Engineer: The target is a DUF1643 domain-containing protein from the Bacteroidota/Chlorobiota group, and our binder is a small helical protein of 84 residues. What makes this site chemically awkward?

Analyst: It asks for two things at once. A greasy loop of leucine, tyrosine and proline wants nonpolar cover, while lysines and arginines around it want negative or polar partners. A binder has to serve both without burying a charge unpaired. Structures and outcomes alike here are computed by a model, not measured.

Engineer: These are the two starting sequences.
Target: MELFDNNKYSGAEFSEDRKYRYKLWRIWDESKNKVQFIGLNPSSANETEPDNTLTRCINFAKSWGFGGMFMTNLFAYVSTDPKKLITSDEDLFKNNRVLLEVSVECEMTVFCWGCFKEAKLRAKDIIELFDEPFCIRKTKSGNPEHPLYLPGNLKPIRYKNNVNH
Starting binder: DDEDLAETISFILAAIEKLIEEIAELVAELGDPEYLEEFENIVNNGYDNISKAKSVEEKYEQAYDMLSGLEDLKMELFDELEEQ

A model of the two together, with the target as the first chain:
Amino acid sequence: MELFDNNKYSGAEFSEDRKYRYKLWRIWDESKNKVQFIGLNPSSANETEPDNTLTRCINFAKSWGFGGMFMTNLFAYVSTDPKKLITSDEDLFKNNRVLLEVSVECEMTVFCWGCFKEAKLRAKDIIELFDEPFCIRKTKSGNPEHPLYLPGNLKPIRYKNNVNH
Amino acid sequence: DDEDLAETISFILAAIEKLIEEIAELVAELGDPEYLEEFENIVNNGYDNISKAKSVEEKYEQAYDMLSGLEDLKMELFDELEEQ
């Protein structure tokens, strides 16, 4: 039973019990490329309602010249408190698949999960999955900074150092 | 612009308030007076520096530095508590 307002311009993919959100999308110009953000975990945004993080990411995407965005996360579990993340190997496996599927639809993948203990081991796995990830800015310890704490005029930078090819 | 930075500062200040509550609990659990002193110094110096800022850009820089210092302290407290 699907009573939620998904369409090609706005929507989200939740688990059946809605405890997990695997991706969320907003498209405002189909003629332009799309960008993927990878944050820590979903908060309150859904198929139609934004949250502050989503709003900030949309504004970044528009300022960079993209026509749409996907919000994805290291963890799919919906929570406003990162200390209360619940996950399983099965949920992480599905989330990894969605992360990669979204990346194929996007010109750029931007890491922005912040500096959280819960992210340390999981972030390592995700960093290894992406060859040319971007971020907005890095902390002194190398974590990709959370979008809420960044000036809106920043441009994406490469997350990884150049490597010999 | 100034309106973007003011909004960003408001998000940082809200995050600082949450971090202070969390760190206060961790410091109390650890019971180490050196961490309590470090916590109090970061908070007192952070708010003082923010209050003395003379531009929105400086205010952003001071707020972000305070946030970063609290995040670093929180991570250090977690590491110490895991060793117990």
């Amino acid at each position: 039973m699907e009573l939620f307002d998904n369409n090609k311009y706005s929507g989200a993919e939740f688990s059946e019990d809605r405890k997990y959100r695997y991706k969320l999308w907003r498209i405002w110009d189909e003629s332009k490329n799309k960008v993927q953000f990878i944050g820590l975990n979903p908060s309150s945004a859904n198929e139609t309602e934004p949250d502050n993080t989503l709003t900030r990411c949309i504004n970044f995407a528009k300022s960079w010249g993209f026509g749409g965005m996907f919000m994805t996360n290291l963890f799919a579990y919906v929570s406003t408190d990162p200390k209360k993340l619940i996950t399983s190997d099965e949920d992480l496996f599905k989330n990894n698949r969605v992360l990669l599927e979204v990346s194929v639809e996007c010109e750029m993948t931007v890491f922005c999960w912040g500096c959280f203990k819960e992210a340390k081991l999981r972030a390592k796995d995700i960093i290894e999955l992406f060859d040319e990830p971007f971020c907005i800015r890095k902390t002194k310890s190398g974590n990709p900074e959370h979008p809420l704490y960044l000036p809106g005029n920043l441009k994406p930078i490469r997350y990884k150092n150049n490597v010999n090819h | 612009d100034d309106e973007d930075l003011a909004e960003t500062i408001s998000f940082i200040l809200a995050a600082i308030e949450k971090l202070i509550e969390e760190i206060a609990e961790l410091v109390a659990e650890l019971g180490d007076p050196e961490y309590l002193e470090e916590f109090e110094n970061i908070v007192n110096n952070g708010y003082d520096n923010i209050s003395k800022a003379k531009s929105v850009e400086e205010k952003y820089e001071q707020a972000y530095d305070m946030l970063s210092g609290l995040e670093d302290l929180k991570m250090e407290l977690f590491d110490e508590l895991e060793e117990q």

Analyst: The binder's helices 1 and 3 make the contacts. Each step edits the incumbent, the best design so far.

Engineer: Step 1 is G69D, on helix 3. G69 has no steady contact with the target. Does the edit cost us anything in binding?

Analyst: No cost; binding is predicted to hold about level, and the incumbent stays. D69 only grazes the target's K140. The charges are opposite, but so slight a contact probably adds little.

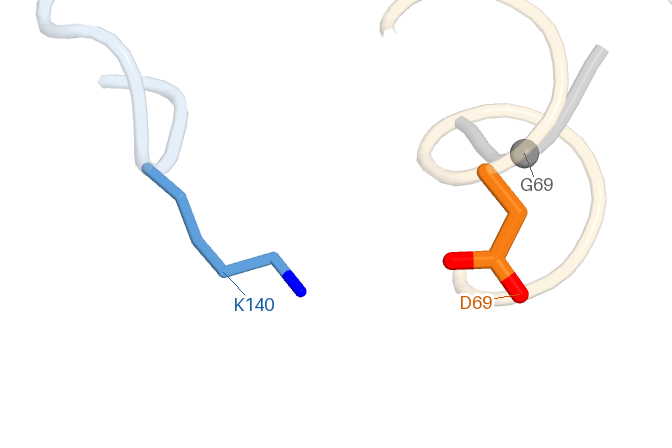
Close-up of G69D near target residue K140, with the old side chain gray, the new one orange and the target blue. Each close-up shows one of several predicted models, with close polar atoms joined by dashes; some don't hold up in repeat predictions, and the text doesn't count them.

Engineer: Step 2 is Y64S, also on helix 3. Y64 hydrogen-bonds to the target's E145 and packs against it. Is binding tightened or loosened?

Analyst: Seemingly neither; the prediction is about the same, so the incumbent stays. S64 gives up E145 and just brushes R137. The contacts don't explain why losing the tyrosine costs so little here.

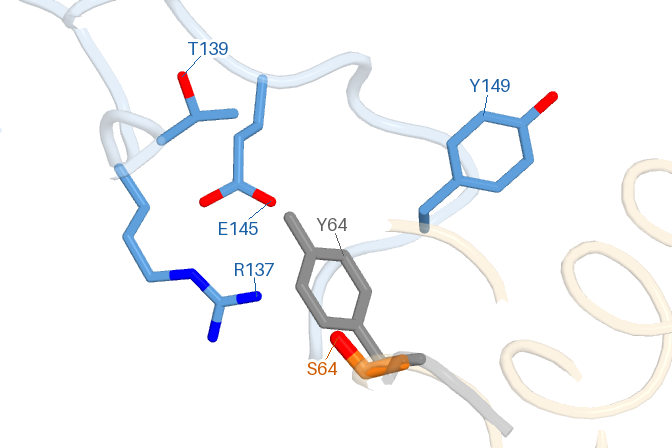
Close-up of Y64S with target residues R137, T139, E145 and Y149.

Engineer: Step 3 combines L5F, F11L and E82D. On helix 1, L5 packs on the target's P151, and F11 on N52, L148 and Y149. On helix 3, E82 forms a salt bridge with K117. Do these edits sacrifice binding strength?

Analyst: Yes, a great deal of it is predicted to go, and the incumbent stays. The model finds no placement it trusts, so there are no new contacts to read. The three edits can't be told apart.

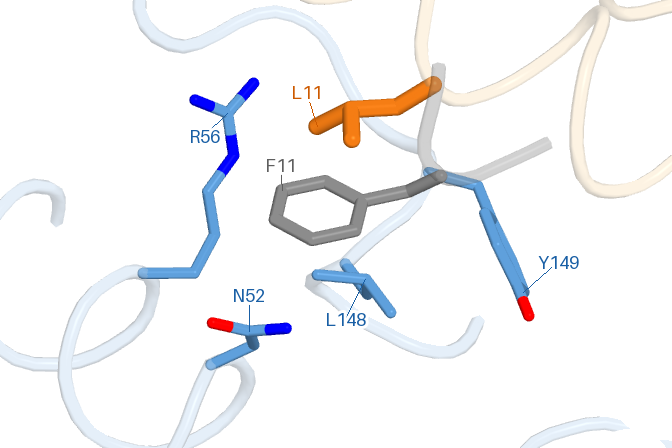
Close-up of F11L with target residues N52, R56, L148 and Y149.

Engineer: Step 4 is Y60W on helix 3. Y60 hydrogen-bonds to the target's R137 and to the backbone of Y149, and packs on P151. Would that be an upgrade?

Analyst: Yes, a plain upgrade by prediction, and it becomes the incumbent. W60 keeps the Y149 backbone and P151 but gives up R137. Nearby, Y64 now packs on R137, Y149 and L150, while M75 loses K117. Tryptophan's larger aromatic surface probably suits this greasy loop.

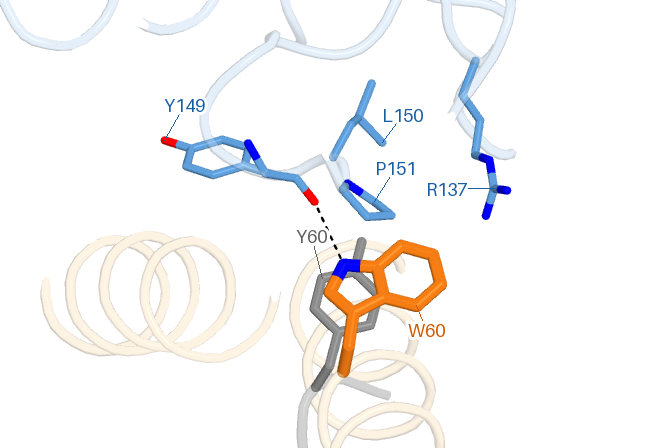
Close-up of Y60W with target residues R137, Y149, L150 and P151.

Engineer: Step 5 pairs D4N and E22I on helix 1. D4 hydrogen-bonds to the backbone of the target's G152, and E22 forms a salt bridge with K83. Would the binder hold on more firmly?

Analyst: No, less firmly, by prediction; the incumbent stays. N4 keeps its bond to G152, but I22 touches nothing steadily. M75 regains K117, and D72 loses K140. Removing the charge that faces K83 may contribute, though the pair isn't separated.

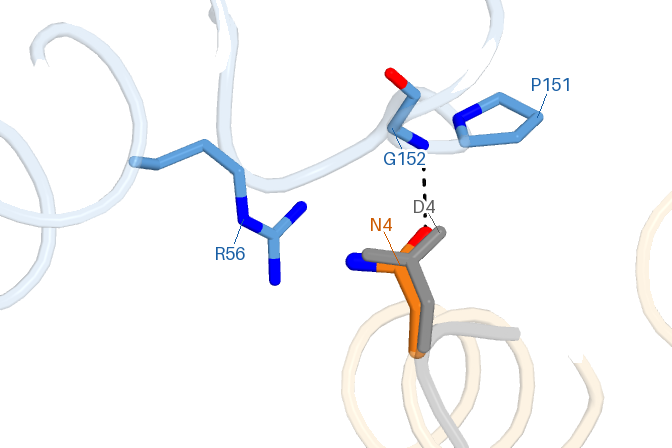
Close-up of D4N with target residues R56, P151 and G152.

Engineer: Step 6 pairs T8V on helix 1 with F78Y on helix 3. T8 hydrogen-bonds to the target's R56 and packs on Y149 and L150; F78 packs on K117. Is this variant a gain or a loss, in your view?

Analyst: Seemingly a gain, and a plain one in the prediction, so it is the new incumbent. V8 drops the R56 bond but still packs on Y149 and L150, and Y78 stays on K117. Nonpolar valine may suit that patch better, but the two edits share the credit.

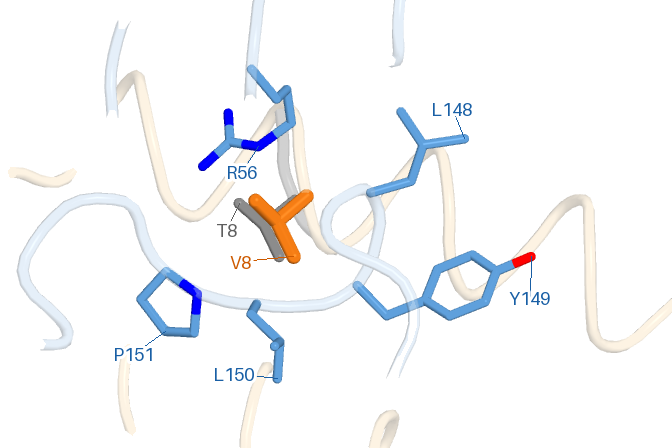
Close-up of T8V with target residues R56, L148, Y149, L150 and P151.

Engineer: Step 7 pairs F11Y with L67P. F11 now packs on the target's N52, R56, L148 and Y149, and L67, on helix 3, packs on Y149. Does this cost us any binding?

Analyst: Yes, binding is predicted to be largely lost, and the incumbent stays. No credible pose comes back. Proline tends to break helices, so L67P is a likely culprit, but F11Y isn't tested alone.

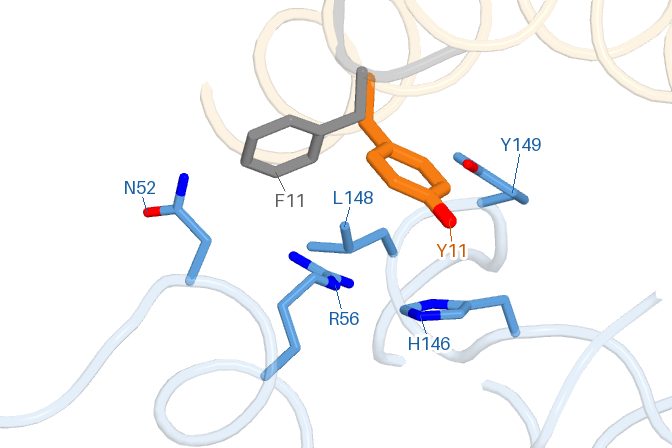
Close-up of F11Y, laid onto the earlier design's pose, with target residues N52, R56, H146, L148 and Y149.

Engineer: Step 8 pairs F11S with M75P. F11 has the same contacts as before, and M75, on helix 3, packs on the target's F116 and K117. Tighter or looser?

Analyst: Much looser, by the look of the prediction; the incumbent stays. S11 still packs on L148 and Y149, but P75 has no steady contact. K74 loses its hydrogen bond to the backbone of C115, and D79 its salt bridge with K120. A proline disturbing helix 3 would fit those losses, though F11S may share the blame.

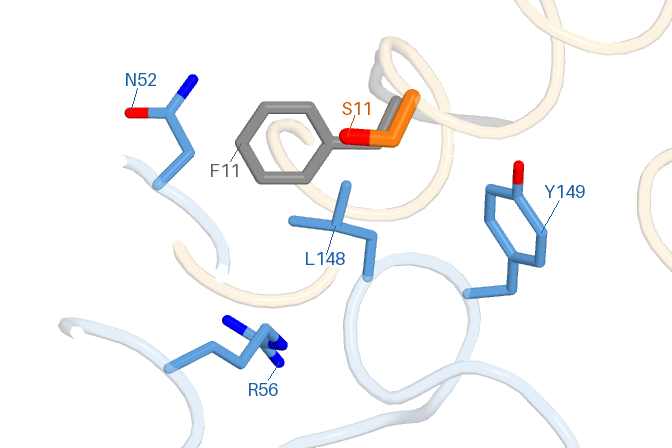
Close-up of F11S with target residues N52, R56, L148 and Y149.

Engineer: Step 9 pairs Y64W with E71Y on helix 3. Y64 hydrogen-bonds to the target's E145 and packs on E145, Y149 and L150. E71 packs on C115, with its negative charge close to that of E145. Is strength sacrificed?

Analyst: Yes, heavily, by prediction, and the incumbent stays. W64 packs on T139 and E145 but loses the hydrogen bond, Y149 and L150. Y71 keeps C115. D72 gains a hydrogen bond to S141, while K74 loses the C115 backbone and M75 loses F116. Thinner cover on the greasy loop may matter, but the edits can't be separated.

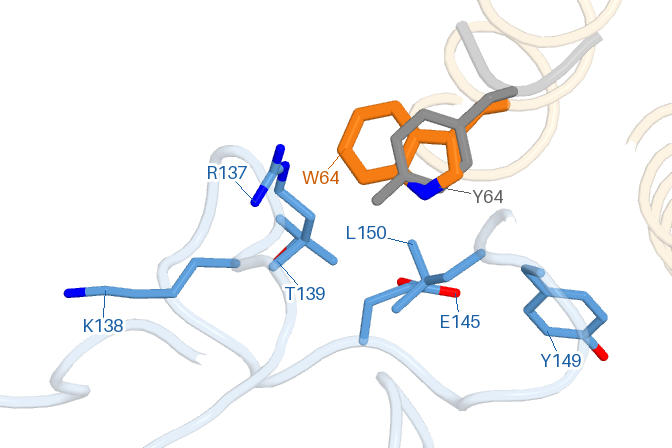
Close-up of Y64W with target residues R137, K138, T139, E145, Y149 and L150.

Engineer: Step 10 is W60R. W60 hydrogen-bonds to the backbone of the target's Y149 and packs on P151. Suppose someone swapped in arginine. An upgrade?

Analyst: No, a severe downgrade is predicted, so the incumbent stays. R60 keeps both contacts but brings its positive charge close to R137. Elsewhere, E22 loses K83 and E71 loses C115. Repulsion between like charges is the likely problem.

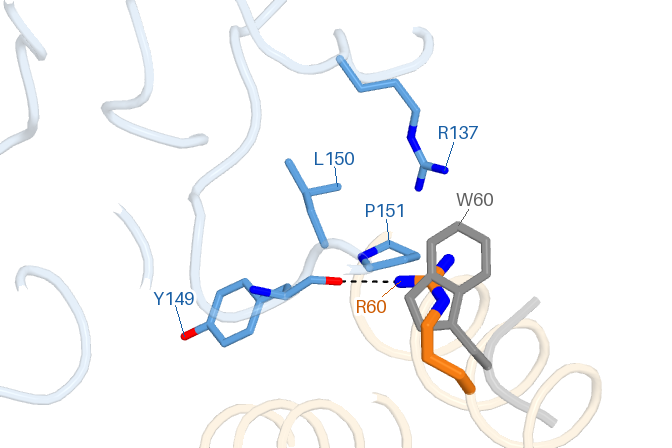
Close-up of W60R with target residues R137, Y149, L150 and P151.

Engineer: Step 11 is W60A, at the same position and with the same contacts at stake. Would the binder hold on more firmly?

Analyst: No, far less firmly, by prediction; the incumbent stays. The model offers no pose worth trusting. Alanine is probably too small to replace tryptophan's broad surface.

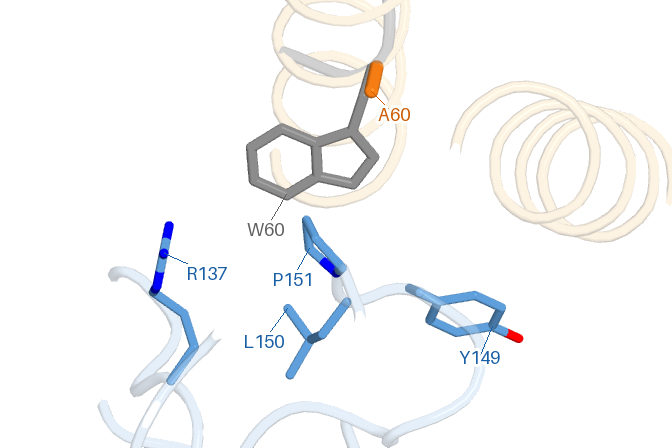
Close-up of W60A, laid onto the earlier design's pose, with target residues R137, Y149, L150 and P151.

Engineer: Step 12 is Y78K. Y78 packs on the target's K117. Gain or loss?

Analyst: Seemingly a loss, and a large one in the prediction; the incumbent stays. K78 finds a salt bridge with E118 but no longer packs on K117. D79 pairs with K117 instead, while E22 loses K83 and E71 loses C115. Another positive charge beside a lysine is probably unwelcome.

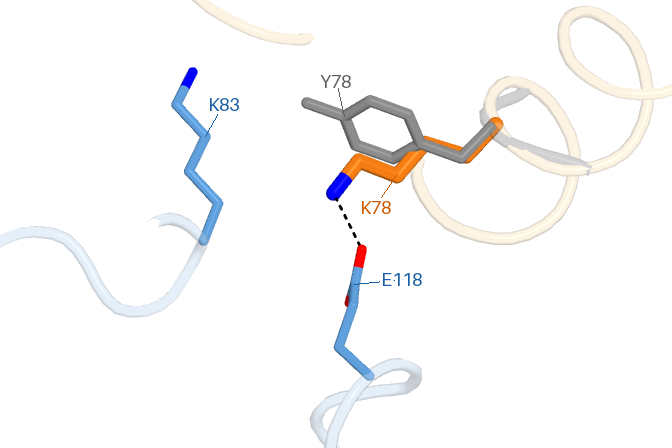
Close-up of Y78K, with the old binder laid onto the new pose, and target residues K83 and E118.

Engineer: Step 13 pairs Y64I with D79Y. Y64 hydrogen-bonds to the target's E145 and packs on E145, Y149 and L150; D79 forms a salt bridge with K120. Any cost?

Analyst: Yes, a plain loss of binding is predicted, and the incumbent stays. I64 packs on R137, E145 and Y149 but cannot replace the side chain's hydrogen bond, and Y79 touches nothing steadily. D72 gains S141; K74 loses the C115 backbone and M75 loses F116. The missing polar and charged partners may explain it, in unknown shares.

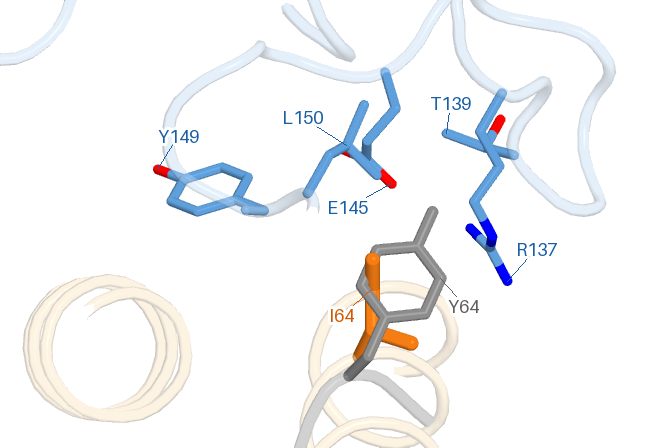
Close-up of Y64I with target residues R137, T139, E145, Y149 and L150.

Engineer: Step 14 is L67A. L67 packs on the target's Y149. Tightened or loosened?

Analyst: Loosened, and by a wide margin in the prediction; the incumbent stays. A67 has no steady contact, and K74 loses the C115 backbone. This edit stands alone, so the shorter side chain, leaving Y149 less covered, is the likely cause.

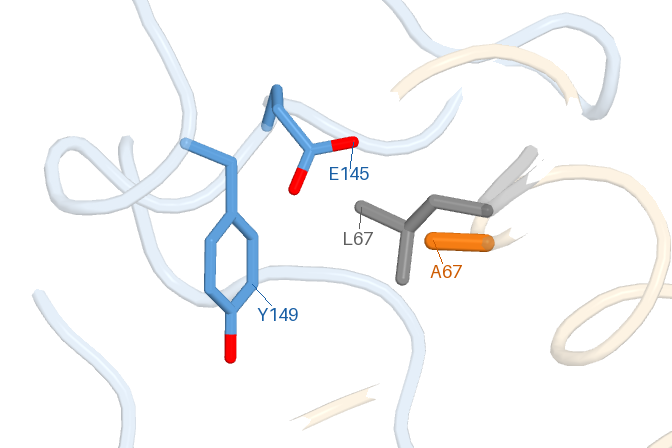
Close-up of L67A with target residues E145 and Y149.

Engineer: Step 15 combines F11N, M75L and E76D. F11 packs on the target's N52, R56, L148 and Y149, M75 on F116 and K117, and E76 on nothing steady. Is strength sacrificed?

Analyst: No, strength plainly improves by prediction, and this is the new incumbent. N11 hydrogen-bonds to the backbone of L148 and packs on L148 and Y149. L75 packs on C115 and K117, D76 still has no steady contact, and D72 gains a hydrogen bond to S141. Asparagine's polarity may help beside exposed backbone, but the credit belongs to all three.

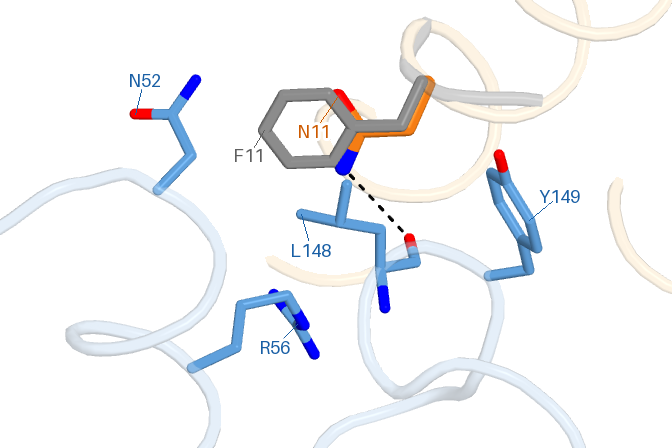
Close-up of F11N with target residues N52, R56, L148 and Y149.

Engineer: Step 16 pairs A15G on helix 1 with E71F. A15 packs on the target's Y149; E71 packs on C115, close to the like charge of E145. An upgrade?

Analyst: No, a large downgrade is predicted, and the incumbent stays. G15 has only a trace of contact with Y149, while F71 keeps C115. K74 and L75 both lose C115, and E82 loses its salt bridge with K120. Glycine has no side chain to pack, which may hurt, but E71F is not ruled out.

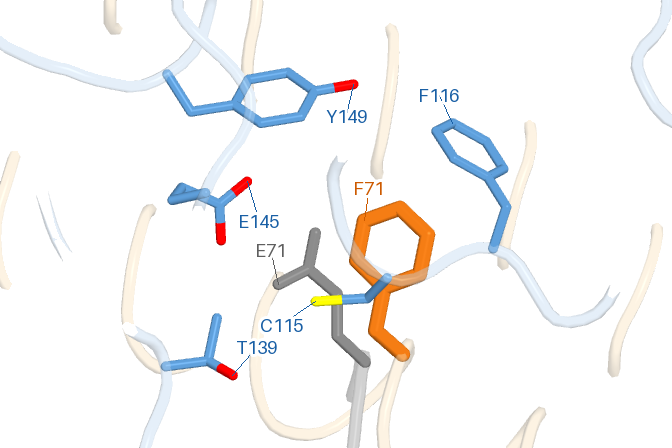
Close-up of E71F with target residues C115, F116, T139, E145 and Y149.

Engineer: Step 17 is N11K. N11 hydrogen-bonds to the backbone of the target's L148 and packs on L148 and Y149. Does lysine hold on more firmly?

Analyst: No, far less firmly, by prediction; the incumbent stays. K11 packs only on Y149. D72 gains hydrogen bonds to T139 and to the backbones of K140 and S141, but E7 loses R56, E22 loses K83 and K74 loses the C115 backbone. A positive charge near R56 is a likely cause.

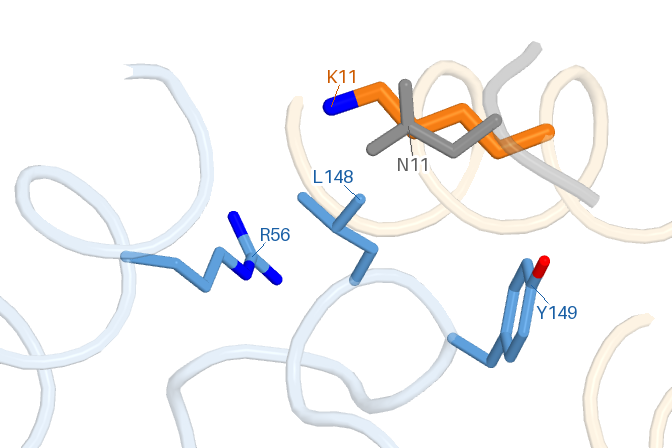
Close-up of N11K with target residues R56, L148 and Y149.

Engineer: So which design comes out best overall?

Analyst: The one from step 15, carrying T8V, F11N, Y60W, M75L, E76D and F78Y. It is predicted to be far better than the start, with a confident interface. Whether it really binds is unknown.
Final binder: DDEDLAEVISNILAAIEKLIEEIAELVAELGDPEYLEEFENIVNNGYDNISKAKSVEEKWEQAYDMLSGLEDLKLDLYDELEEQ

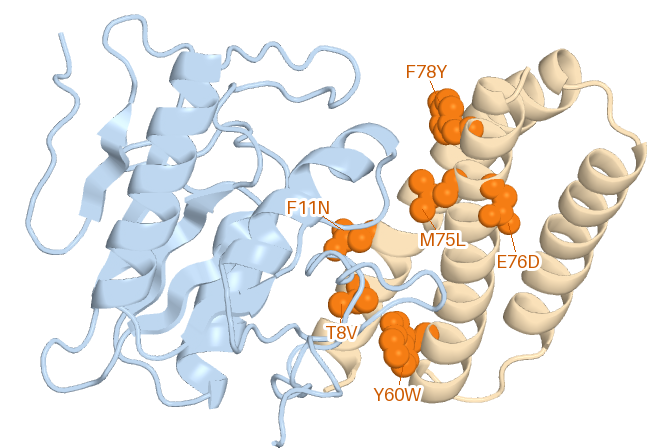
The whole final complex, target pale blue and binder pale orange, with side chains that differ from the start as orange spheres.

Engineer: What does this target want from a binder?

Analyst: The predictions favor nonpolar cover for the loop from L148 to P151. Position 60 wants a large aromatic: tryptophan beats tyrosine, while arginine and alanine fail badly. Position 67 wants leucine, and small nonpolar residues serve at 8 and 15, though 15 is tested only in a pair. Tyrosine at 64 touches both E145 and the loop; serine matches it in the starting design, but tryptophan and isoleucine appear only in losing pairs after Y60W.

Engineer: And the polar side?

Analyst: Position 11 accepts asparagine in the best design, but not lysine. Position 78 favors an aromatic over lysine beside K117. Acidic residues at 4, 7, 22, 79 and 82 pair with R56, K83 and K120, and are worth keeping, though no step isolates one. K74 reaches the backbone of C115. The main things to avoid are added positive charge near R56, K117 or R137, trimming at 60 or 67, and, more tentatively, proline within helix 3.